The target was the LtfC/p132/Gp6 beta-sandwich domain-containing protein from Nocardia.

Target sequence: MAGRKPVREPLNLITGDDFKWSYTWKPDGTNAEDFPGDRELYYEFKDGSGDVWEGGSKWSYEISGSVASIRVESDVADAIANRTPYRLVLQDTGTDPTDESVLIIGNVARQEPQ

Starting nanobody, numbered sequentially along the chain: QVQLVESGGGVVQPGRSLRLSCAASGFTSSIYVMGWYRQAPGKQRELVASIFSNGKRINYADSVKGRFTISRDNSKNTMYLQMNSLKPEDTAVYYCARSQNLDSKRESYYDYWGQGTQVTVSS

The predicted pose of the binder on its target:
Amino acid sequence: MAGRKPVREPLNLITGDDFKWSYTWKPDGTNAEDFPGDRELYYEFKDGSGDVWEGGSKWSYEISGSVASIRVESDVADAIANRTPYRLVLQDTGTDPTDESVLIIGNVARQEPQ
Amino acid sequence: QVQLVESGGGVVQPGRSLRLSCAASGFTSSIYVMGWYRQAPGKQRELVASIFSNGKRINYADSVKGRFTISRDNSKNTMYLQMNSLKPEDTAVYYCARSQNLDSKRESYYDYWGQGTQVTVSS
């Protein structure tokens, strides 16, 4: 089978909660190393019109050393509707044109607290 | 075709007020950040204020806090910057900008820019 397939999983959002997550760069699957320079990691949402990614919302991770972390405050996270398609993208901005790898695809799974 | 159009710039004396407007058209997402940037001659462009699409999550540069107010009218797709107690240091070209990246702190995340409107504060 040609080409790497992204992982398919939901993005779990709880209404009223901040969204917090992190990833550690492990190129060999075991040992943490600093992210290569000129990397961005972000979610994209298909929440524009026209069934396209362009023009939809993004949430960017903050990369420090080997760790990418994100905190999205609840009033921002609450604006993304249940079942919105999303993807997690790793971008290399050190190339022209830039190089993008889609790591995860799925849909927002929104829970309402009791 | 997406577009941002600024208006309301002009020449005013120190201590006076101006209200800038930014009309947005052609955008398809209701979730975004809008911002005002300004650039004085010979200086780097700087964030003045930003606002999340729900009218909340407002940020101001320290130099304008208490004097400037950002707001928006969703029914008109228009963002405003009310600039009170203007100082000569506020002289700049003011740009409206829009980001689909919801981290409003980095200029590079703003994908869409208006043409700019000149504000001149002088005696």

The structures and effects on binding described here all came from computation, and none was measured.

With L102M in CDR3, the predicted association of the nanobody with the target improved. Both side chains packed against target W59 and V76, and the backbone hydrogen bond to target K58 remained. The contacts did not explain the gain, although the more flexible methionine may have fitted this hydrophobic surface better. This mutant became the parent sequence.

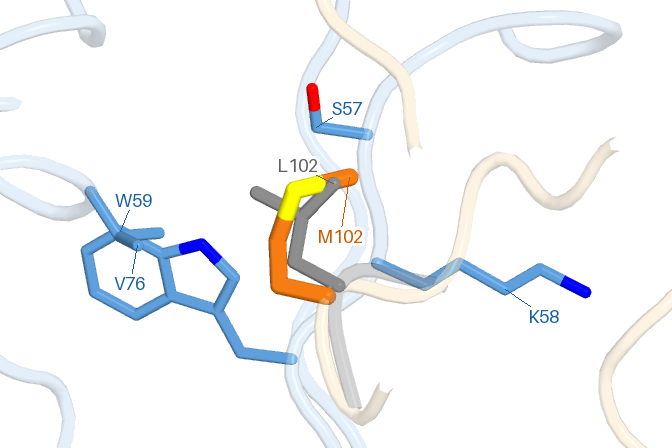
L102M beside target S57, K58, W59 and V76, with the old side chain in gray, the new one in orange and target residues in blue. Only one of the repeated predictions is pictured each time, with dashes for its possible hydrogen bonds; the text goes by what most predictions agree on, which may be fewer bonds.

In comparison to the parent sequence, the mutant carrying T28S in CDR1 and N101Y in CDR3 showed a large loss of predicted affinity. Binder T28 had only grazed target G48 and S49, whereas N101 had rested against target K58 and hydrogen-bonded to S60. The mutant could not be placed reliably on the target. Replacing the compact amide with a ring was the likelier cause, but neither mutation was isolated.

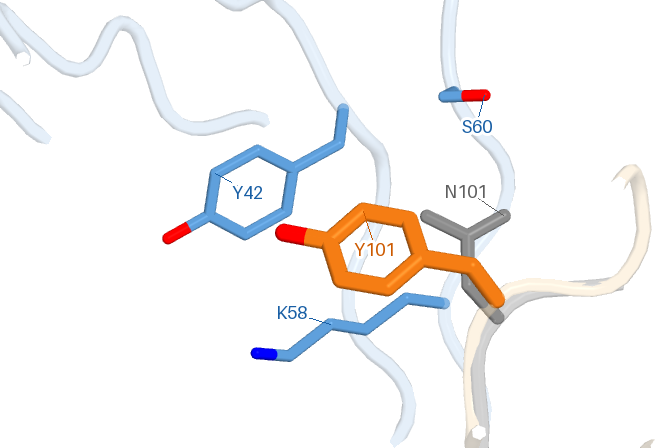
N101Y with target Y42, K58 and S60.

Once R57K in CDR2 and D103N in CDR3 were introduced, the modelled interaction strengthened. Lysine kept the salt bridge to target E73 and the contact with V76, but gave up arginine's bridge to D75. Binder N103 hydrogen-bonded to the backbone of target S60, where aspartate had found no stable partner, and binder M102 now also reached target S57. An amide can donate a hydrogen bond that a carboxylate cannot, which may have contributed. Both mutations were carried forward.

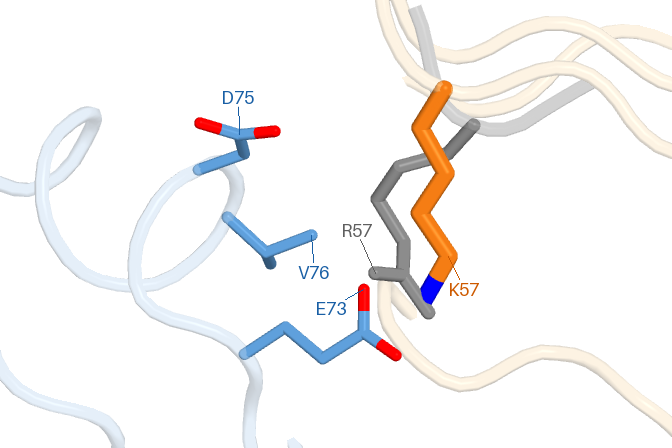
R57K with target E73, D75 and V76.

With N101R, the predicted association deteriorated sharply. Asparagine had lain against target K58 while hydrogen-bonding to S60, and no credible complex emerged with arginine. The long, positive side chain probably forfeited that bond and may have been repelled by the target lysine.

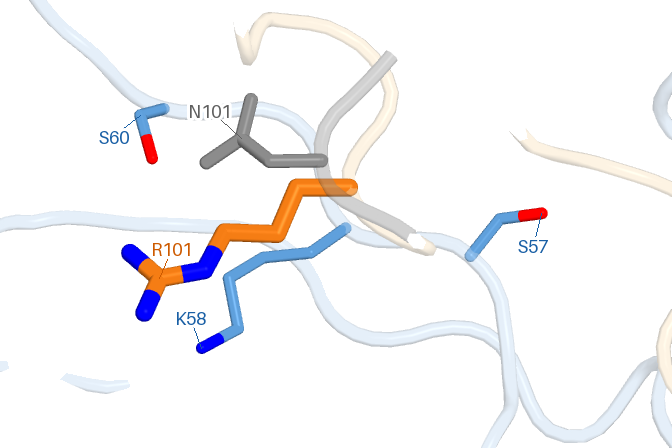
N101R laid onto the parent pose, with target S57, K58 and S60.

Relative to the parent sequence, the mutant carrying I31L in CDR1 and M102Y showed a large drop in computed affinity. Binder I31 had packed against target A79, and M102 against target S57, W59 and V76. The mutant's binding mode was uncertain, so altered branching at 31, a rigid ring at 102, or both could have spoiled the fit.

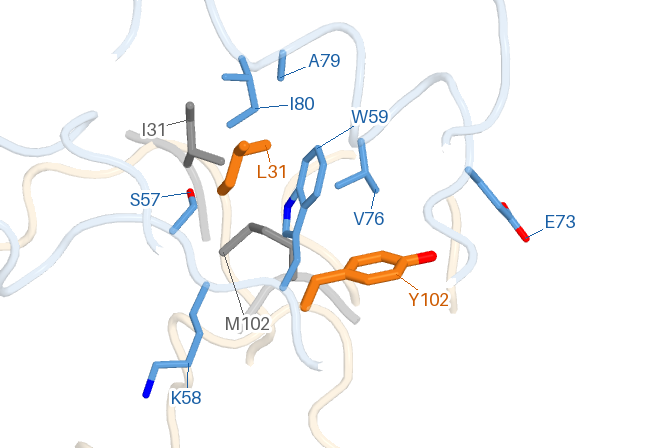
M102Y and I31L with target S57, K58, W59, E73, V76, A79 and I80.

Once Q100T and N103G were introduced into CDR3, the modelled interaction weakened greatly, leaving no dependable structure. Binder Q100 had hydrogen-bonded to the target backbone at G55 and K58, and binder N103 had done so at S60. Shortening one side chain and removing the other may have loosened both ends of this pairing.

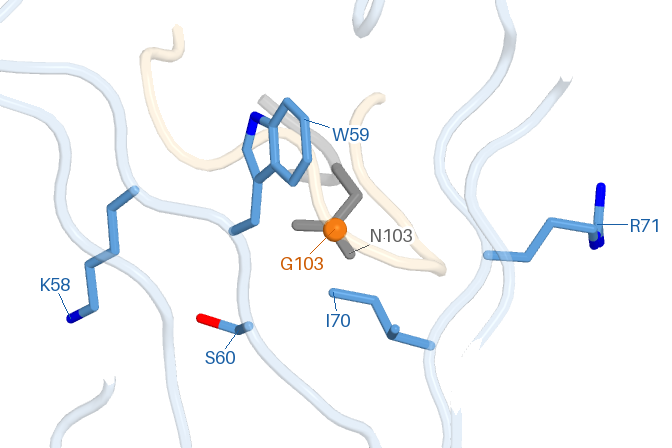
N103G with target K58, W59, S60, I70 and R71.

With S29R in CDR1 and M102V, the predicted association deteriorated. Valine retained the backbone bond to target K58 and the contact with V76, but no longer reached S57 or W59. Binder S29 had brushed target D47, G48 and G55, whereas arginine made no lasting contact, and the backbone bond between binder T28 and target S49 disappeared. Either the reduced packing or the disturbance of CDR1 could have been responsible.

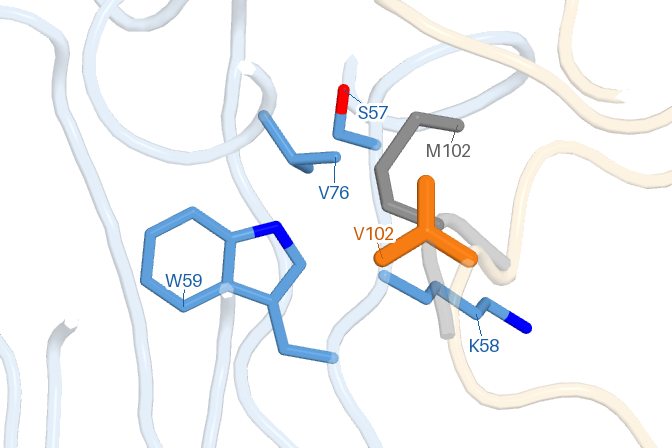
M102V with target S57, K58, W59 and V76.

Compared with the parent sequence, the mutant carrying I58T in CDR2 and Y109F in CDR3 showed a gain in predicted affinity. Binder position 58 had no consistent contact before or after, and the ring at 109 lay against target S60 with or without its hydroxyl. Binder N101 ceased to pack against target K58. These contacts offered no clear reason for the gain. Both mutations joined the parent sequence.

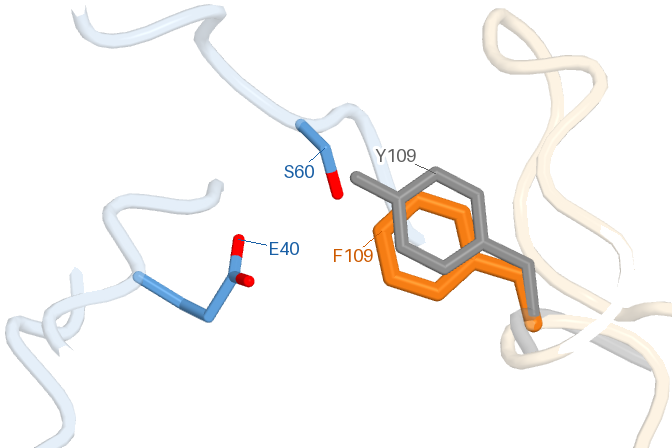
Y109F with target E40 and S60.

Once N54R was introduced into CDR2, the modelled interaction weakened. Asparagine had made marginal contact with target D75, but arginine formed no salt bridge there and merely skimmed target A79. Binder T28 also exchanged its backbone hydrogen bonds to target S49 for a side-chain bond, suggesting an indirect cost in CDR1.

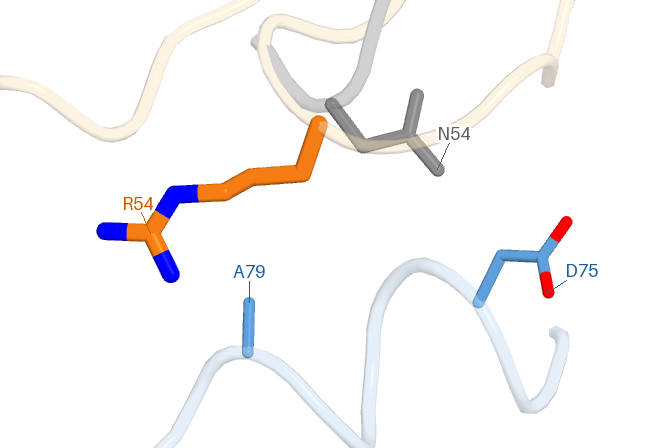
N54R with target D75 and A79.

With F52Y in CDR2 and N103G, the predicted association deteriorated severely, and the nanobody had no well-defined placement. In the parent sequence, F52 covered target V76 and A79, while N103 packed against target W59 and V72 besides bonding to S60. The mutations added a hydroxyl at one nonpolar patch and removed a side chain from another, and this mutant could not separate their effects.

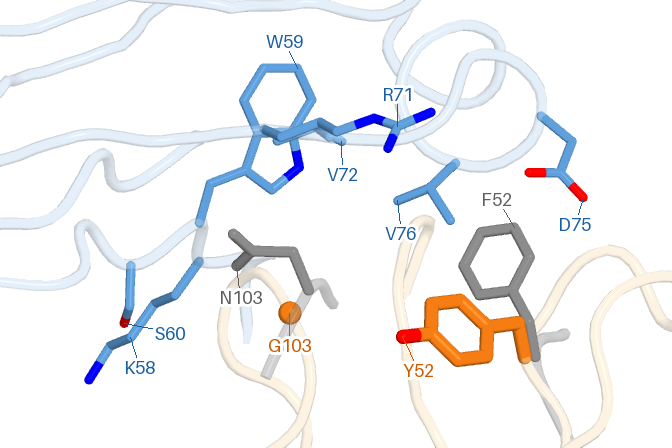
N103G and F52Y laid onto the parent pose, with target K58, W59, S60, R71, V72, D75 and V76.

In comparison to the parent sequence, the mutant carrying M102Y and F109A showed a large loss of predicted affinity. Tyrosine packed against target W59, V72 and V76 and added hydrogen bonds to S60 and E73, while alanine lost the ring's contact with target S60. The nanobody shifted, gaining contacts such as a salt bridge from its K56 to target D75, but separating its T28 from target S49 and its K57 from target V76. Accommodating the tyrosine may have displaced the other loops.

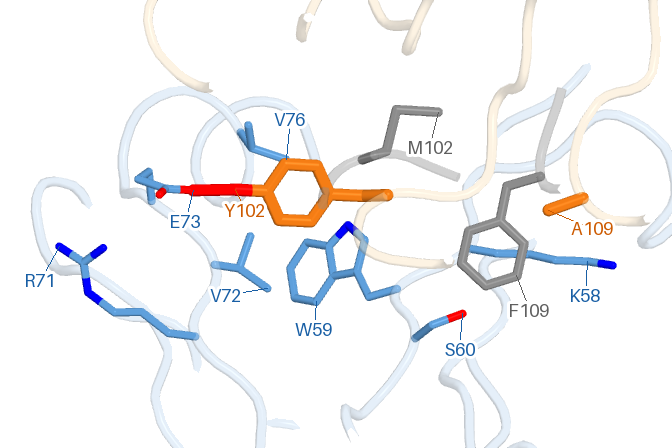
M102Y and F109A with target K58, W59, S60, R71, V72, E73 and V76.

Once R106S and F109S were introduced into CDR3, the modelled interaction persisted essentially unaltered. The salt bridge from binder R106 to target E40 and the packing of F109 against target S60 both vanished, while binder N101 regained contact with target K58. The lost contacts therefore appeared dispensable, or were compensated. The parent sequence was retained.

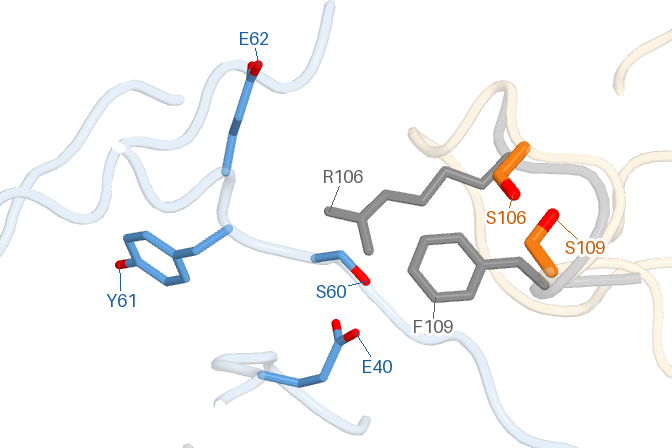
R106S and F109S with target E40, S60, Y61 and E62.

With I31R, the predicted association deteriorated sharply, and no trustworthy complex was obtained. Isoleucine had rested on target A79, whose methyl group suits a compact hydrophobic partner. A long, charged side chain was probably difficult to bury there.

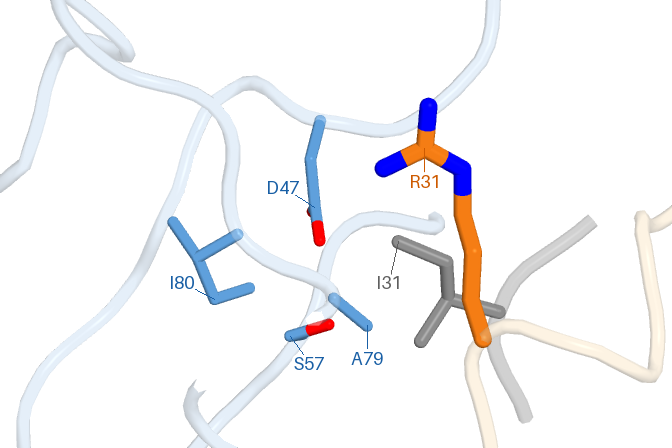
I31R with target D47, S57, A79 and I80.

Against the parent sequence, the mutant carrying N103G alone showed a large loss of computed affinity and could not be positioned with confidence. Glycine lacked the side chain that had packed against target W59 and V72 and bonded to the S60 backbone, and it may also have made CDR3 too flexible. This mutation could thus have been enough to cause the losses in both earlier mutants that contained it.

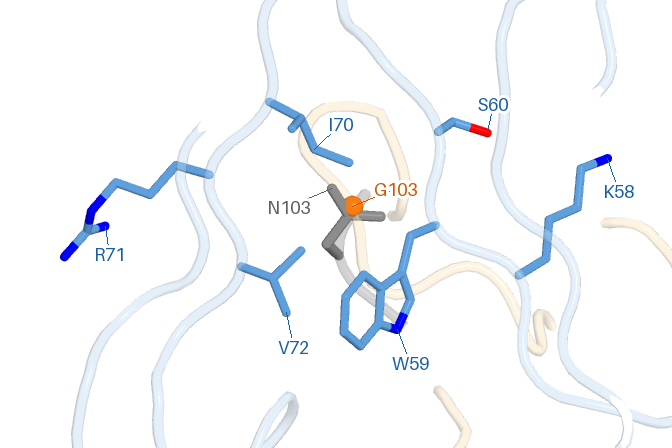
N103G with target K58, W59, S60, I70, R71 and V72.

Once Q100T and F109S were introduced, the modelled interaction weakened. Threonine kept the backbone pairing with target K58 but bonded to G56 instead of G55, losing glutamine's packing there. Binder M102 lost contact with target S57, as did position 109 with target S60. Because F109S had been tolerated alongside R106S, the shorter, branched threonine was the more probable cause, though it was not tested alone.

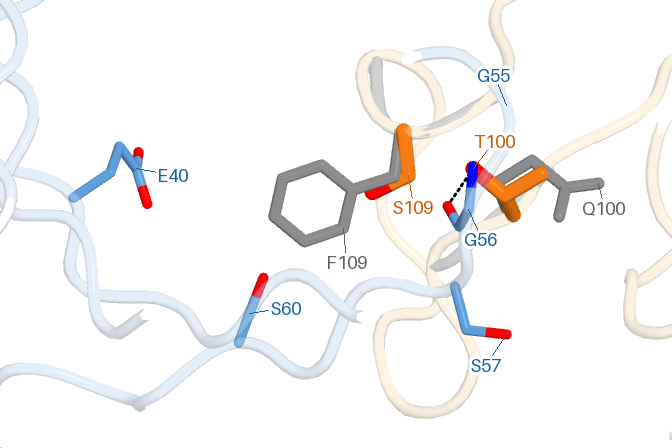
Q100T and F109S with target E40, G55, G56, S57 and S60.

With S29V in CDR1 and S104N in CDR3, the predicted association deteriorated greatly, and no convincing binding mode remained. Binder S29 had only lightly touched target D47, G48 and G55, and S104 had just reached target E62. Such slight contacts did not explain the loss, although either site may have needed a small residue.

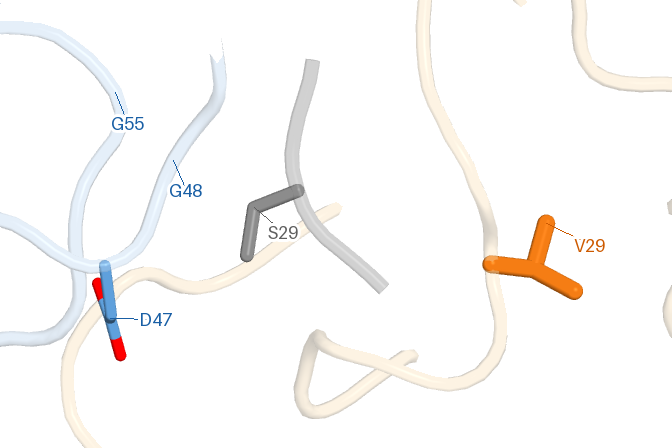
S29V laid onto the parent pose, with target D47, G48 and G55.

Compared with the parent sequence, the mutant carrying S29H and R106K showed a steep fall in predicted affinity. Histidine settled against target G55, and lysine formed a salt bridge with target E62 in place of arginine's with E40. Binder I31 moved from target A79 to D47, and binder T28 lost its bonds to target S49. New bonds from binder K57 to target D75 and binder N101 to the target S60 backbone apparently did not offset this rearrangement.

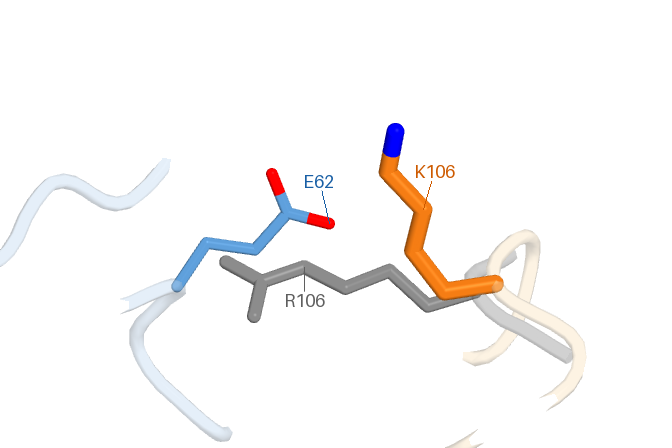
R106K with target E62, the parent nanobody laid onto the mutant pose.

Once K57D was introduced, the modelled interaction weakened drastically. Lysine had formed a salt bridge with target E73 and packed against D75 and V76, whereas aspartate placed a negative charge near E73. Binder M102 also lost contact with target S57. Turning attraction into repulsion was the most likely explanation, consistent with both arginine and lysine having paired with this acidic patch.

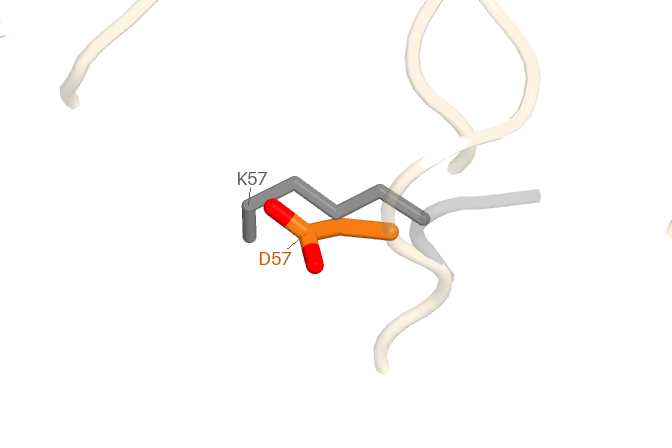
K57D, the parent nanobody laid onto the mutant pose, with no target residue close enough to be drawn.

With I31V and N103L, the predicted association deteriorated severely. Valine still touched target A79, and leucine packed against target W59, I70 and V72 but could not hydrogen-bond to the S60 backbone. Wider hydrophobic contact seemed a poor substitute for that bond, although the smaller residue at 31 may have contributed.

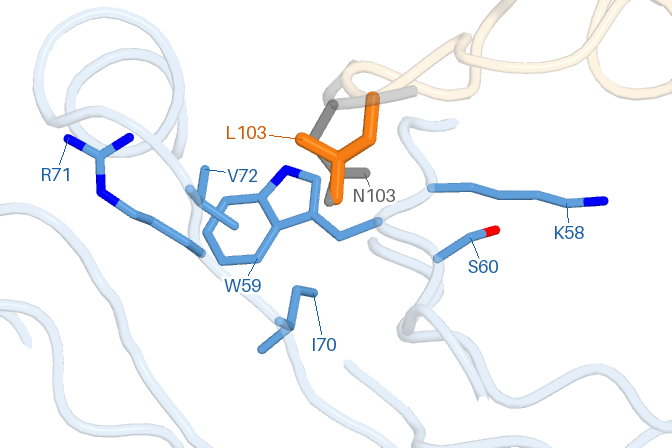
N103L with target K58, W59, S60, I70, R71 and V72.

The best design carried R57K, I58T, L102M, D103N and Y109F. It was predicted to bind far better than the starting nanobody, and its interface was modelled with moderate confidence.

Final sequence: QVQLVESGGGVVQPGRSLRLSCAASGFTSSIYVMGWYRQAPGKQRELVASIFSNGKKTNYADSVKGRFTISRDNSKNTMYLQMNSLKPEDTAVYYCARSQNMNSKRESFYDYWGQGTQVTVSS

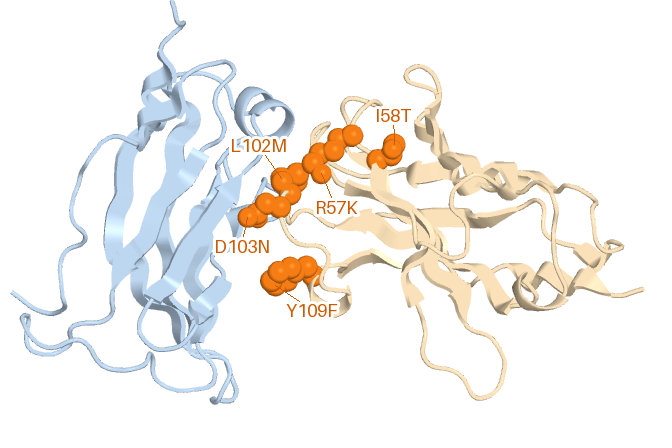
The final complex, with the target in pale blue, the nanobody in pale orange and the side chains that differ from the start as orange spheres.

Overall, the predictions favored a CDR3 that ran along target G55 to S60, combining backbone hydrogen bonds with packing on W59, V72 and V76. The preferred binder residues were amides at 100, 101 and 103 and a flexible, hydrophobic methionine at 102. Around this core, the models favored nonpolar I31 and F52 over the target helix bearing V76 and A79, a positive residue at 57 facing target E73, and a CDR1 that kept T28 bonded to target S49. Binder positions 106 and 109 appeared less demanding, since they tolerated serine together.

The clearest things to avoid in the binder, according to the predictions, were arginine at 31, 54 or 101, aspartate at 57 and glycine at 103. Paired mutations argued less directly against tyrosine or valine at 102, threonine at 100, leucine at 103 and larger residues at 29. New contacts did not improve predicted binding when they came at the expense of the hydrogen bonds to the target backbone.